The target was the acetoacetate metabolism regulatory protein AtoC from Euryarchaeota, with this sequence: MLKLLVVEDEVELLELYDLILSKDYIVFTTESGREAIEIFDRENPEVLIVDIRLPDVSGVEVTKHAKSKNPNVAVIGVSAYRERFKEALDAGAATVIQKPFLVKQIHKVIQDVLQNKQ

The starting binder was a nanobody of 122 residues: DVQLVESGGGLVQPGGSLRLSCAASGRLSSNSLLGWFRQAPGKEREFIGAIRLSSGNTYYALSEKGRFTISRDNSKNTLYLQMNSLRPEDTAVYYCAALIPRRKGGGGTIYWGQGTLVTVSS

Co-folded model of the target and the binder:
């Protein structure tokens, strides 16, 4: 199973992602951009789902770090604000999803990003 | 350890209703999520909805649009799925799941029931 890291400061949403995705992926979760960098370096996940707006280290910085360590990592940005989509894409995100989003969308987006990585 | 046992599946006509039960035993934390999934023949298991034990907050896959309702009985550790206006496309094995969240950066522990079959057919 592929390793997936989810970074979301809203704990209830983070745990919902964990429930939904853990059938198909080895899921790591954190509320913190700093911890996300530590987990990424340790576990080297194939997919990173990262909220752009985080209280400590921004999702843009997490994305830049992840792409520098593994250029092949598939990064999916998440933001409530369309004006922040460009920042995420410029940092190396493969796509960005607007919050709130549909639960079934996340599976399709992951599959699309992994397929396009080829 | 947590054990989950689904019941209440069976054959129902289109337009009918059915209530599924999931009896949970073992230690669930107050932060646990309990949820329902289904798997139609030849398809991947899909999320239906979940309830957080501590808050009672519910979360639904949008495609259900109010036909399905999740509830629970605290005194019996039982999760329910009320299904109304059933369609042949709802034919699937229905699974109960529990997530016990971890506190330190890892994923939680997920428990699955064995499933109960619902067939919607004339």
């Amino acid at each position: 199973m592929l390793k997936l890291l989810v970074v979301e400061d809203e704990v209830e949403l983070l745990e919902l992602y964990d429930l939904i995705l853990s059938k198909d992926y080895i899921v790591f979760t954190t509320e913190s951009g700093r911890e996300a960098i530590e987990i990424f370096d340790r576990e080297n996940p194939e997919v990173l789902i990262v909220d752009i707006r985080l209280p400590d280290v921004s999702g843009v910085e997490v994305t830049k770090h992840a792409k520098s360590k593994n250029p092949n990592v598939a990064v999916i940005g998440v933001s409530a604000y369309r004006e922040r989509f460009k920042e995420a894409l410029d940092a190396g995100a493969a796509t960005v999803i607007q919050k709130p989003f549909l639960v079934k969308q996340i599976h399709k987006v992951i599959q699309d990003v992994l397929q396009n990585k080829q | 350890d947590v054990q989950l046992v689904e019941s209440g599946g069976g054959l129902v006509q289109p337009g009918g209703s059915l209530r599924l039960s999931c009896a949970a035993s073992g230690r669930l934390s107050s932060n646990s999520l309990l949820g329902w999934f289904r798997q139609a023949p030849g398809k991947e298991r899909e999320f239906i909805g979940a309830i957080r034990l501590s808050s009672g907050n519910t979360y639904y896959a949008l495609s259900e649009k109010g036909r399905f309702t999740i509830s629970r009985d605290n005194s019996k550790n039982t999760l329910y799925l009320q299904m109304n206006s059933l369609r042949p496309e709802d034919t699937a094995v229905y699974y109960c799941a529990a997530l016990i969240p971890r506190r330190k950066g890892g994923g939680g522990t997920i428990y699955w029931g064995q499933g109960t079959l619902v067939t919607v057919s004339s």

The site centred on a target helix bearing acidic E12, E15 and D18 beside hydrophobic L16, L19 and I20. The binder surrounded target L19 with L33 from CDR1, F37 from the framework, and L99 and I110 from CDR3. Its glycine run, G105 to G108, lay along the target strand containing V27 and T29. Residues are numbered sequentially along each chain, not by an antibody scheme. All structures and binding effects described here were computed, not measured at the bench.

The first mutant, R52F in CDR2, was predicted to bind more avidly than the starting design. The arginine had formed a salt bridge with target E15 and a hydrogen bond to the backbone of target E12. The phenylalanine gave up both and lay against E12, whose hydrogen bond with binder Y59 passed to binder S55. Binder W112 also lost contact with target K23. Packing against E12 may have been worth more than the salt bridge, since charges must shed water to pair. This mutant became the reference, the best design so far and the base for further edits.

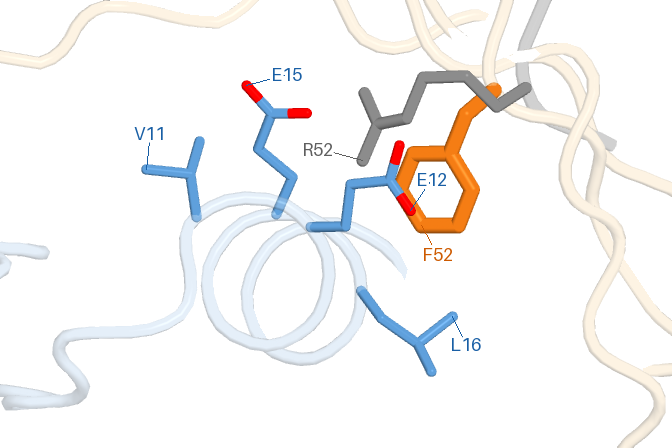
R52F is shown with target V11, E12, E15 and L16, with the old side chain in gray, the new one in orange and the target residues in blue. Throughout, dashed lines are the polar contacts of just the one model drawn; a bond that most other predictions lack is treated as absent in the text.

The CDR3 mutant G107F was modelled as a far worse binder than the reference. The glycine had made a backbone-to-backbone hydrogen bond with target V27. The phenylalanine rested on target F28 instead, and the bond from the backbone of binder G108 to target D18 disappeared, although binder F37 gained contact with target I20. The new packing apparently could not repay the loop's lost backbone bonds, and the edit was dropped.

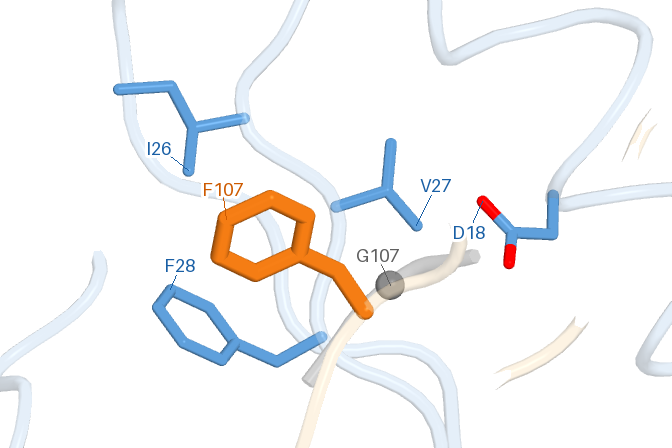
G107F is shown with target D18, I26, V27 and F28.

When R103M, also in CDR3, was set against the reference, its predicted binding was about the same. Neither arginine nor methionine held a lasting contact with the target, so the positive charge here seemed to contribute little. The binder kept R103.

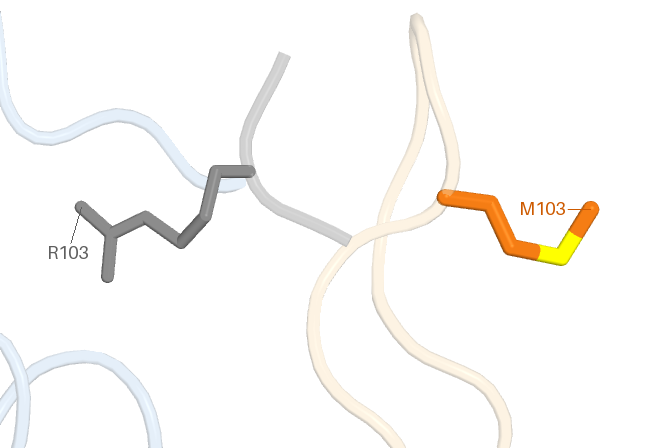
R103M is shown with the old binder laid onto the new pose and no target residue near enough to draw.

T109E versus the reference was a tie in computed binding. This CDR3 position did not engage the target as either threonine or glutamate, which probably explains why an added negative charge was tolerated despite the acidic site. The reference was unchanged.

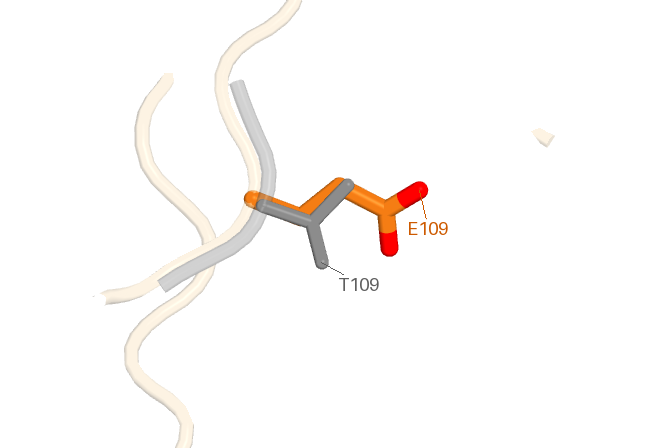
T109E is shown with no target residue close enough to appear.

With A97I, at the base of CDR3, the complex was predicted to hold together less tightly than with the reference. The alanine had only grazed target L19, whereas the isoleucine pressed against it. Binder F52 also reached target E15, and binder Y59 regained its hydrogen bond to target E12. These gains do not explain the decline. One possibility is that a bulky, branched side chain crowded the space into which target L19 fitted. Alanine stayed.

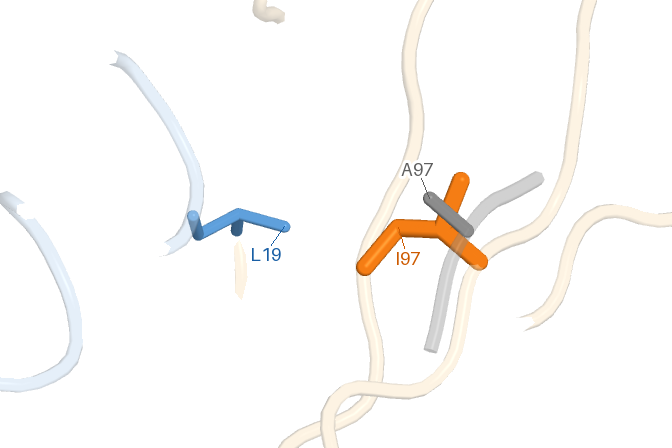
A97I is shown with target L19.

The edit A50P, in CDR2, made the nanobody bind far worse in the prediction. This alanine had also lain just within reach of target L19, but the mutant could not be placed reliably on the target, so there were no new contacts to read. Proline restricts the backbone and lacks an amide hydrogen, and it may have distorted the strand supporting this face of the binder. It was not kept.

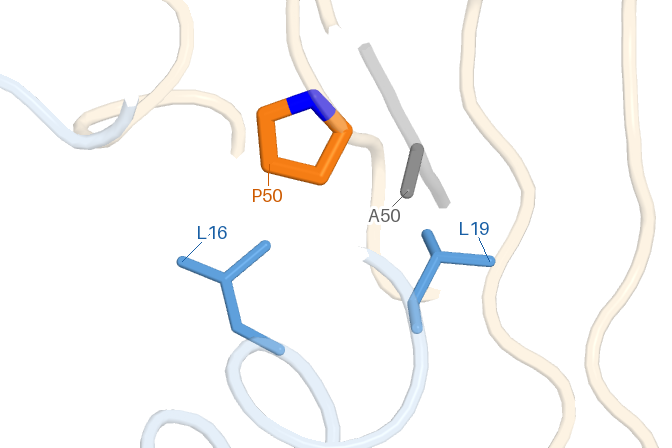
A50P is shown with target L16 and L19.

The CDR3 mutant I110H was expected to bind more avidly than the reference. The isoleucine had leaned on target L19 and S22. Histidine preserved that packing and added hydrogen bonds to target D18 and S22. Elsewhere, binder F37 met target I20, and binder R45 formed a salt bridge with target D24 while approaching the like charge of target K23. A ring that can both pack and hydrogen-bond plausibly suited this border between hydrophobic and polar surface. The new reference carried R52F and I110H.

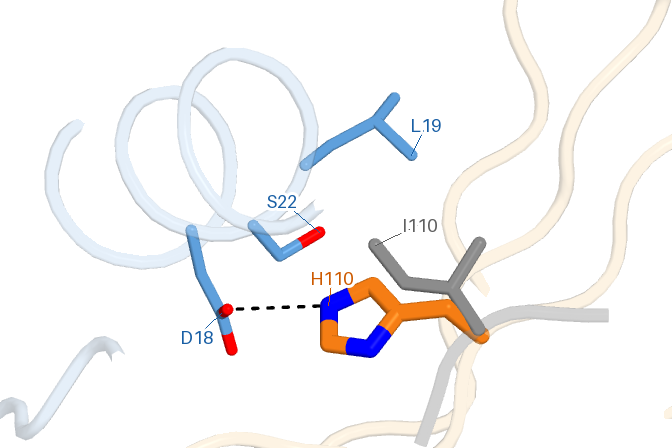
I110H is shown with target D18, L19 and S22.

G107P was, by computation, about as good a binder as this reference. By now the CDR3 glycine only brushed target D18, V27 and T29, without its earlier bond to V27. Proline settled against target F28, while binder G108 lost its backbone bond to target D18 and binder H110 slipped off target L19. The gain and the losses may have cancelled, and the edit was not carried forward.

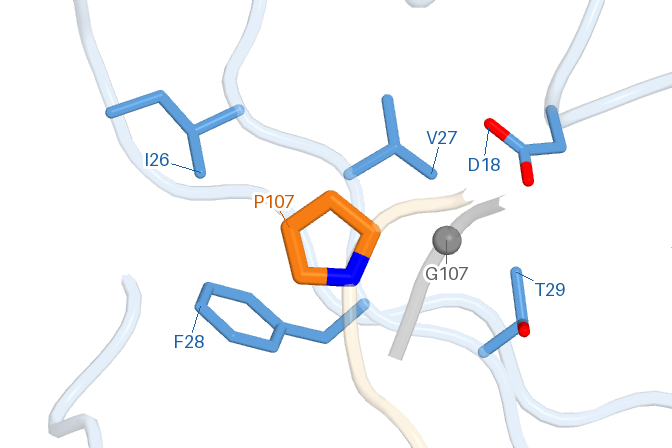
G107P is shown with target D18, I26, V27, F28 and T29.

Set against the reference, G35L in CDR1 had far inferior predicted binding. The glycine had made only glancing contact with target L19, and the leucine mutant yielded no trustworthy arrangement of the complex. Having no side chain here may have left room for the target helix, or for the binder's own surrounding residues. Glycine was retained.

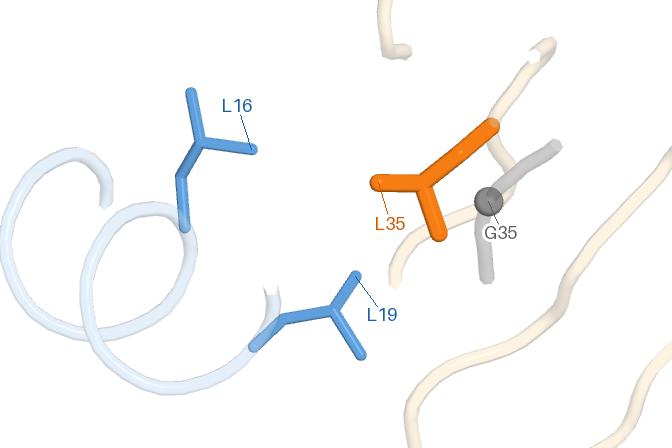
G35L is shown with target L16 and L19.

L33I, also in CDR1, came out level with the reference in modelled binding. The leucine had touched target E15, L16 and L19. Isoleucine, which branches closer to the backbone, reached only E15, and binder H110 lost its packing on target L19. The thinner contacts do not account for the tie, though they suggest some tolerance in this part of the interface. Leucine stayed.

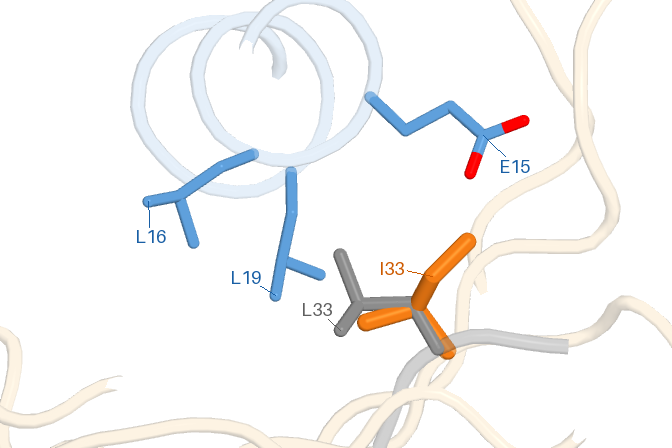
L33I is shown with target E15, L16 and L19.

The complex with the CDR3 mutant G106T was predicted to be about as tight as that with the reference. The glycine's backbone had hydrogen-bonded to target T29, while the threonine merely skimmed target V27 and T29. However, neighbouring binder G105 picked up a backbone-to-backbone bond with T29, so the loop seemed to have traded one attachment for another. The edit was set aside.

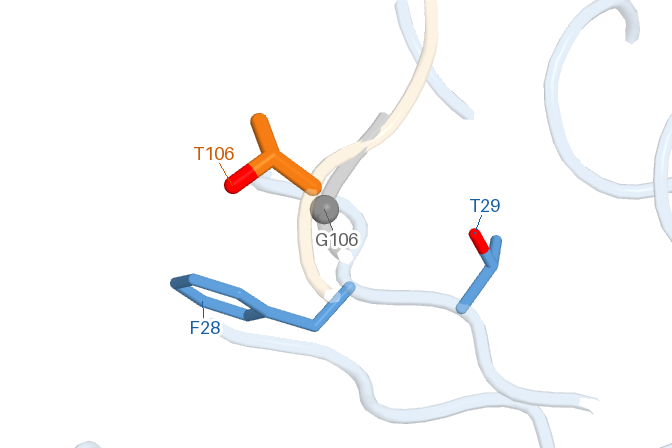
G106T is shown with target F28 and T29.

G106Q, at the same position, made no appreciable difference to computed binding. Glutamine kept the backbone hydrogen bond to target T29 and added no lasting contact of its own. Taken with the threonine result, this suggested that the loop's main chain mattered more here than the side chain. The reference kept G106.

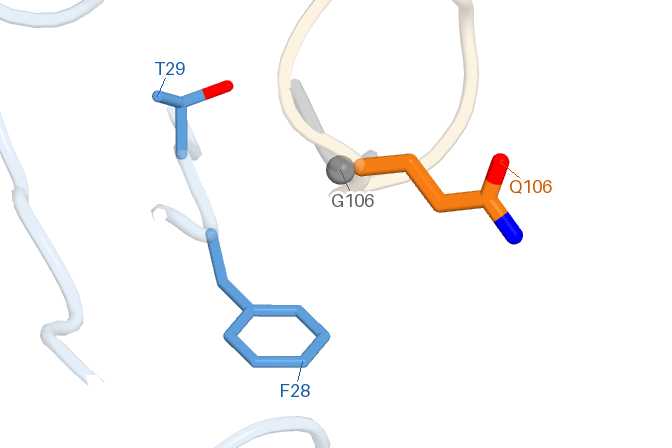
G106Q is shown with target F28 and T29.

G107R was predicted to bind more avidly than the reference. Where the CDR3 glycine had scarcely reached the target, arginine lay across target I26 and F28. The backbone of binder G105 gained a hydrogen bond to target E35. In exchange, binder L33 left target L16, binder H110 left target L19, and binder G108 lost its bond to target D18. The arginine formed no salt bridge, so its long chain may have served mainly as a packing surface.

Phenylalanine and proline had also touched target F28 and cost the G108 bond, but only arginine packed against target I26 as well, which may have set it apart. Phenylalanine had been tried before I110H, when there was still a bond to target V27 to lose, so that comparison was imperfect. G107R joined R52F and I110H in the reference.

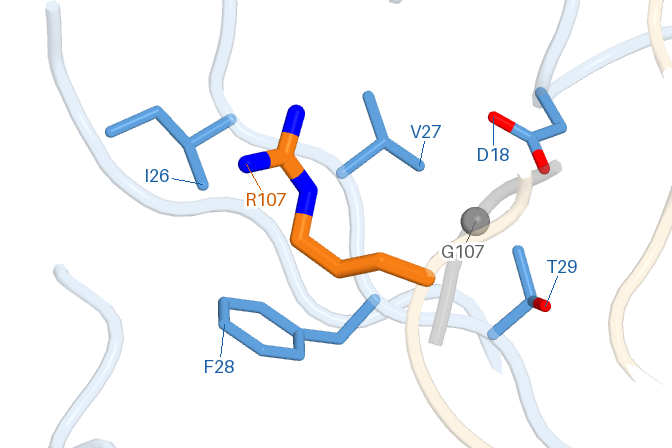
G107R is shown with target D18, I26, V27, F28 and T29.

The CDR2 mutant F52K was modelled as roughly as good a binder as the reference. Lysine kept the packing on target E12 and formed a salt bridge with target E15, while binder Y59 both packed against and hydrogen-bonded to E12. The original arginine had also paired with E15, yet had ranked below phenylalanine. Across the three residues, packing on E12 therefore seemed a better guide than the salt bridge. Phenylalanine remained.

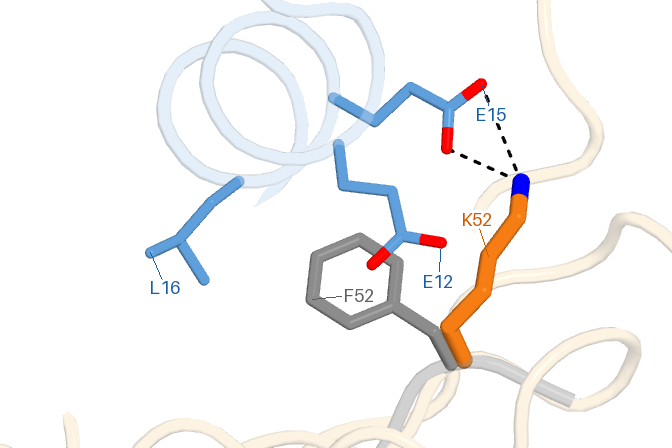
F52K is shown with target E12, E15 and L16.

When G105R in CDR3 was compared with the reference, their predicted binding was essentially indistinguishable. The glycine's backbone bond to target E35 gave way to packing between the new arginine and target R42. This put two positive charges close together, and their repulsion may have offset some of the benefit of contact. The edit was not adopted.

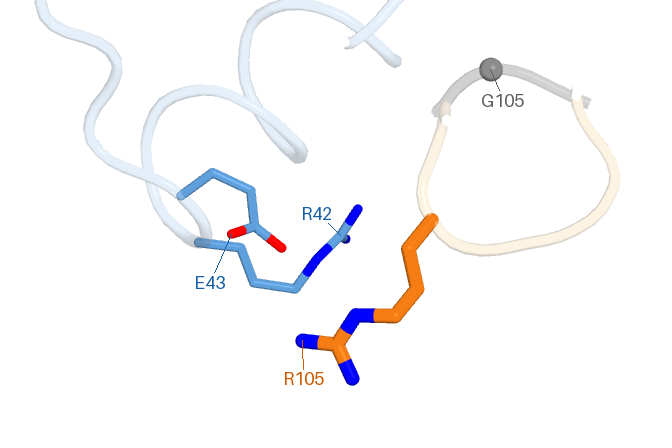
G105R is shown with target R42 and E43, with the old binder laid onto the new pose.

P101G versus the reference was a draw in computed binding. This CDR3 proline had rested on target E15, whereas glycine made no persistent contact. Further along the loop, binder R102 gained a salt bridge with target E31, and the backbone of binder G105 bonded to target R42. A more flexible loop may have made up for the lost packing with these polar contacts. Proline was kept.

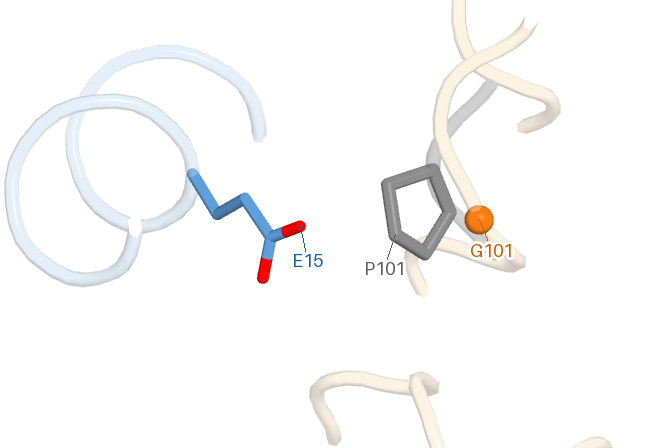
P101G is shown with target E15.

The best design overall carried R52F, I110H and G107R. Its predicted binding was far better than that of the start, and its interface was modelled with moderate confidence. Its sequence was: DVQLVESGGGLVQPGGSLRLSCAASGRLSSNSLLGWFRQAPGKEREFIGAIFLSSGNTYYALSEKGRFTISRDNSKNTLYLQMNSLRPEDTAVYYCAALIPRRKGGRGTHYWGQGTLVTVSS

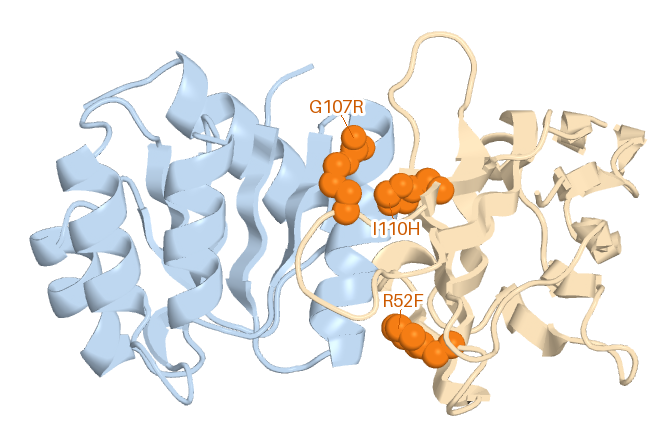
The whole final complex is shown with the target in pale blue, the binder in pale orange and the side chains from R52F, G107R and I110H as orange spheres.

For this target, the predictions favored a hydrophobic face over the helix around target L16, L19 and I20, supplied by binder L33, F37, F47, Y59 and L99, with binder L62 on target L102 and binder R45 and W112 on target K23. Around that centre, they favored a side chain at binder position 52 that packed on target E12, either phenylalanine or lysine. At binder position 110 they preferred histidine, able to bond to target D18 while resting on S22, and at 107 the long arginine that spanned target I26 and F28.

Binder positions 33, 101, 103, 105, 106 and 109 accepted the edits tried with no clear predicted gain or loss. The predictions argued against phenylalanine at 107, at least where it displaced backbone bonds, and against leucine at 35, proline at 50 and isoleucine at 97. At those three binder positions facing target L19, they favored keeping the small glycine and alanines.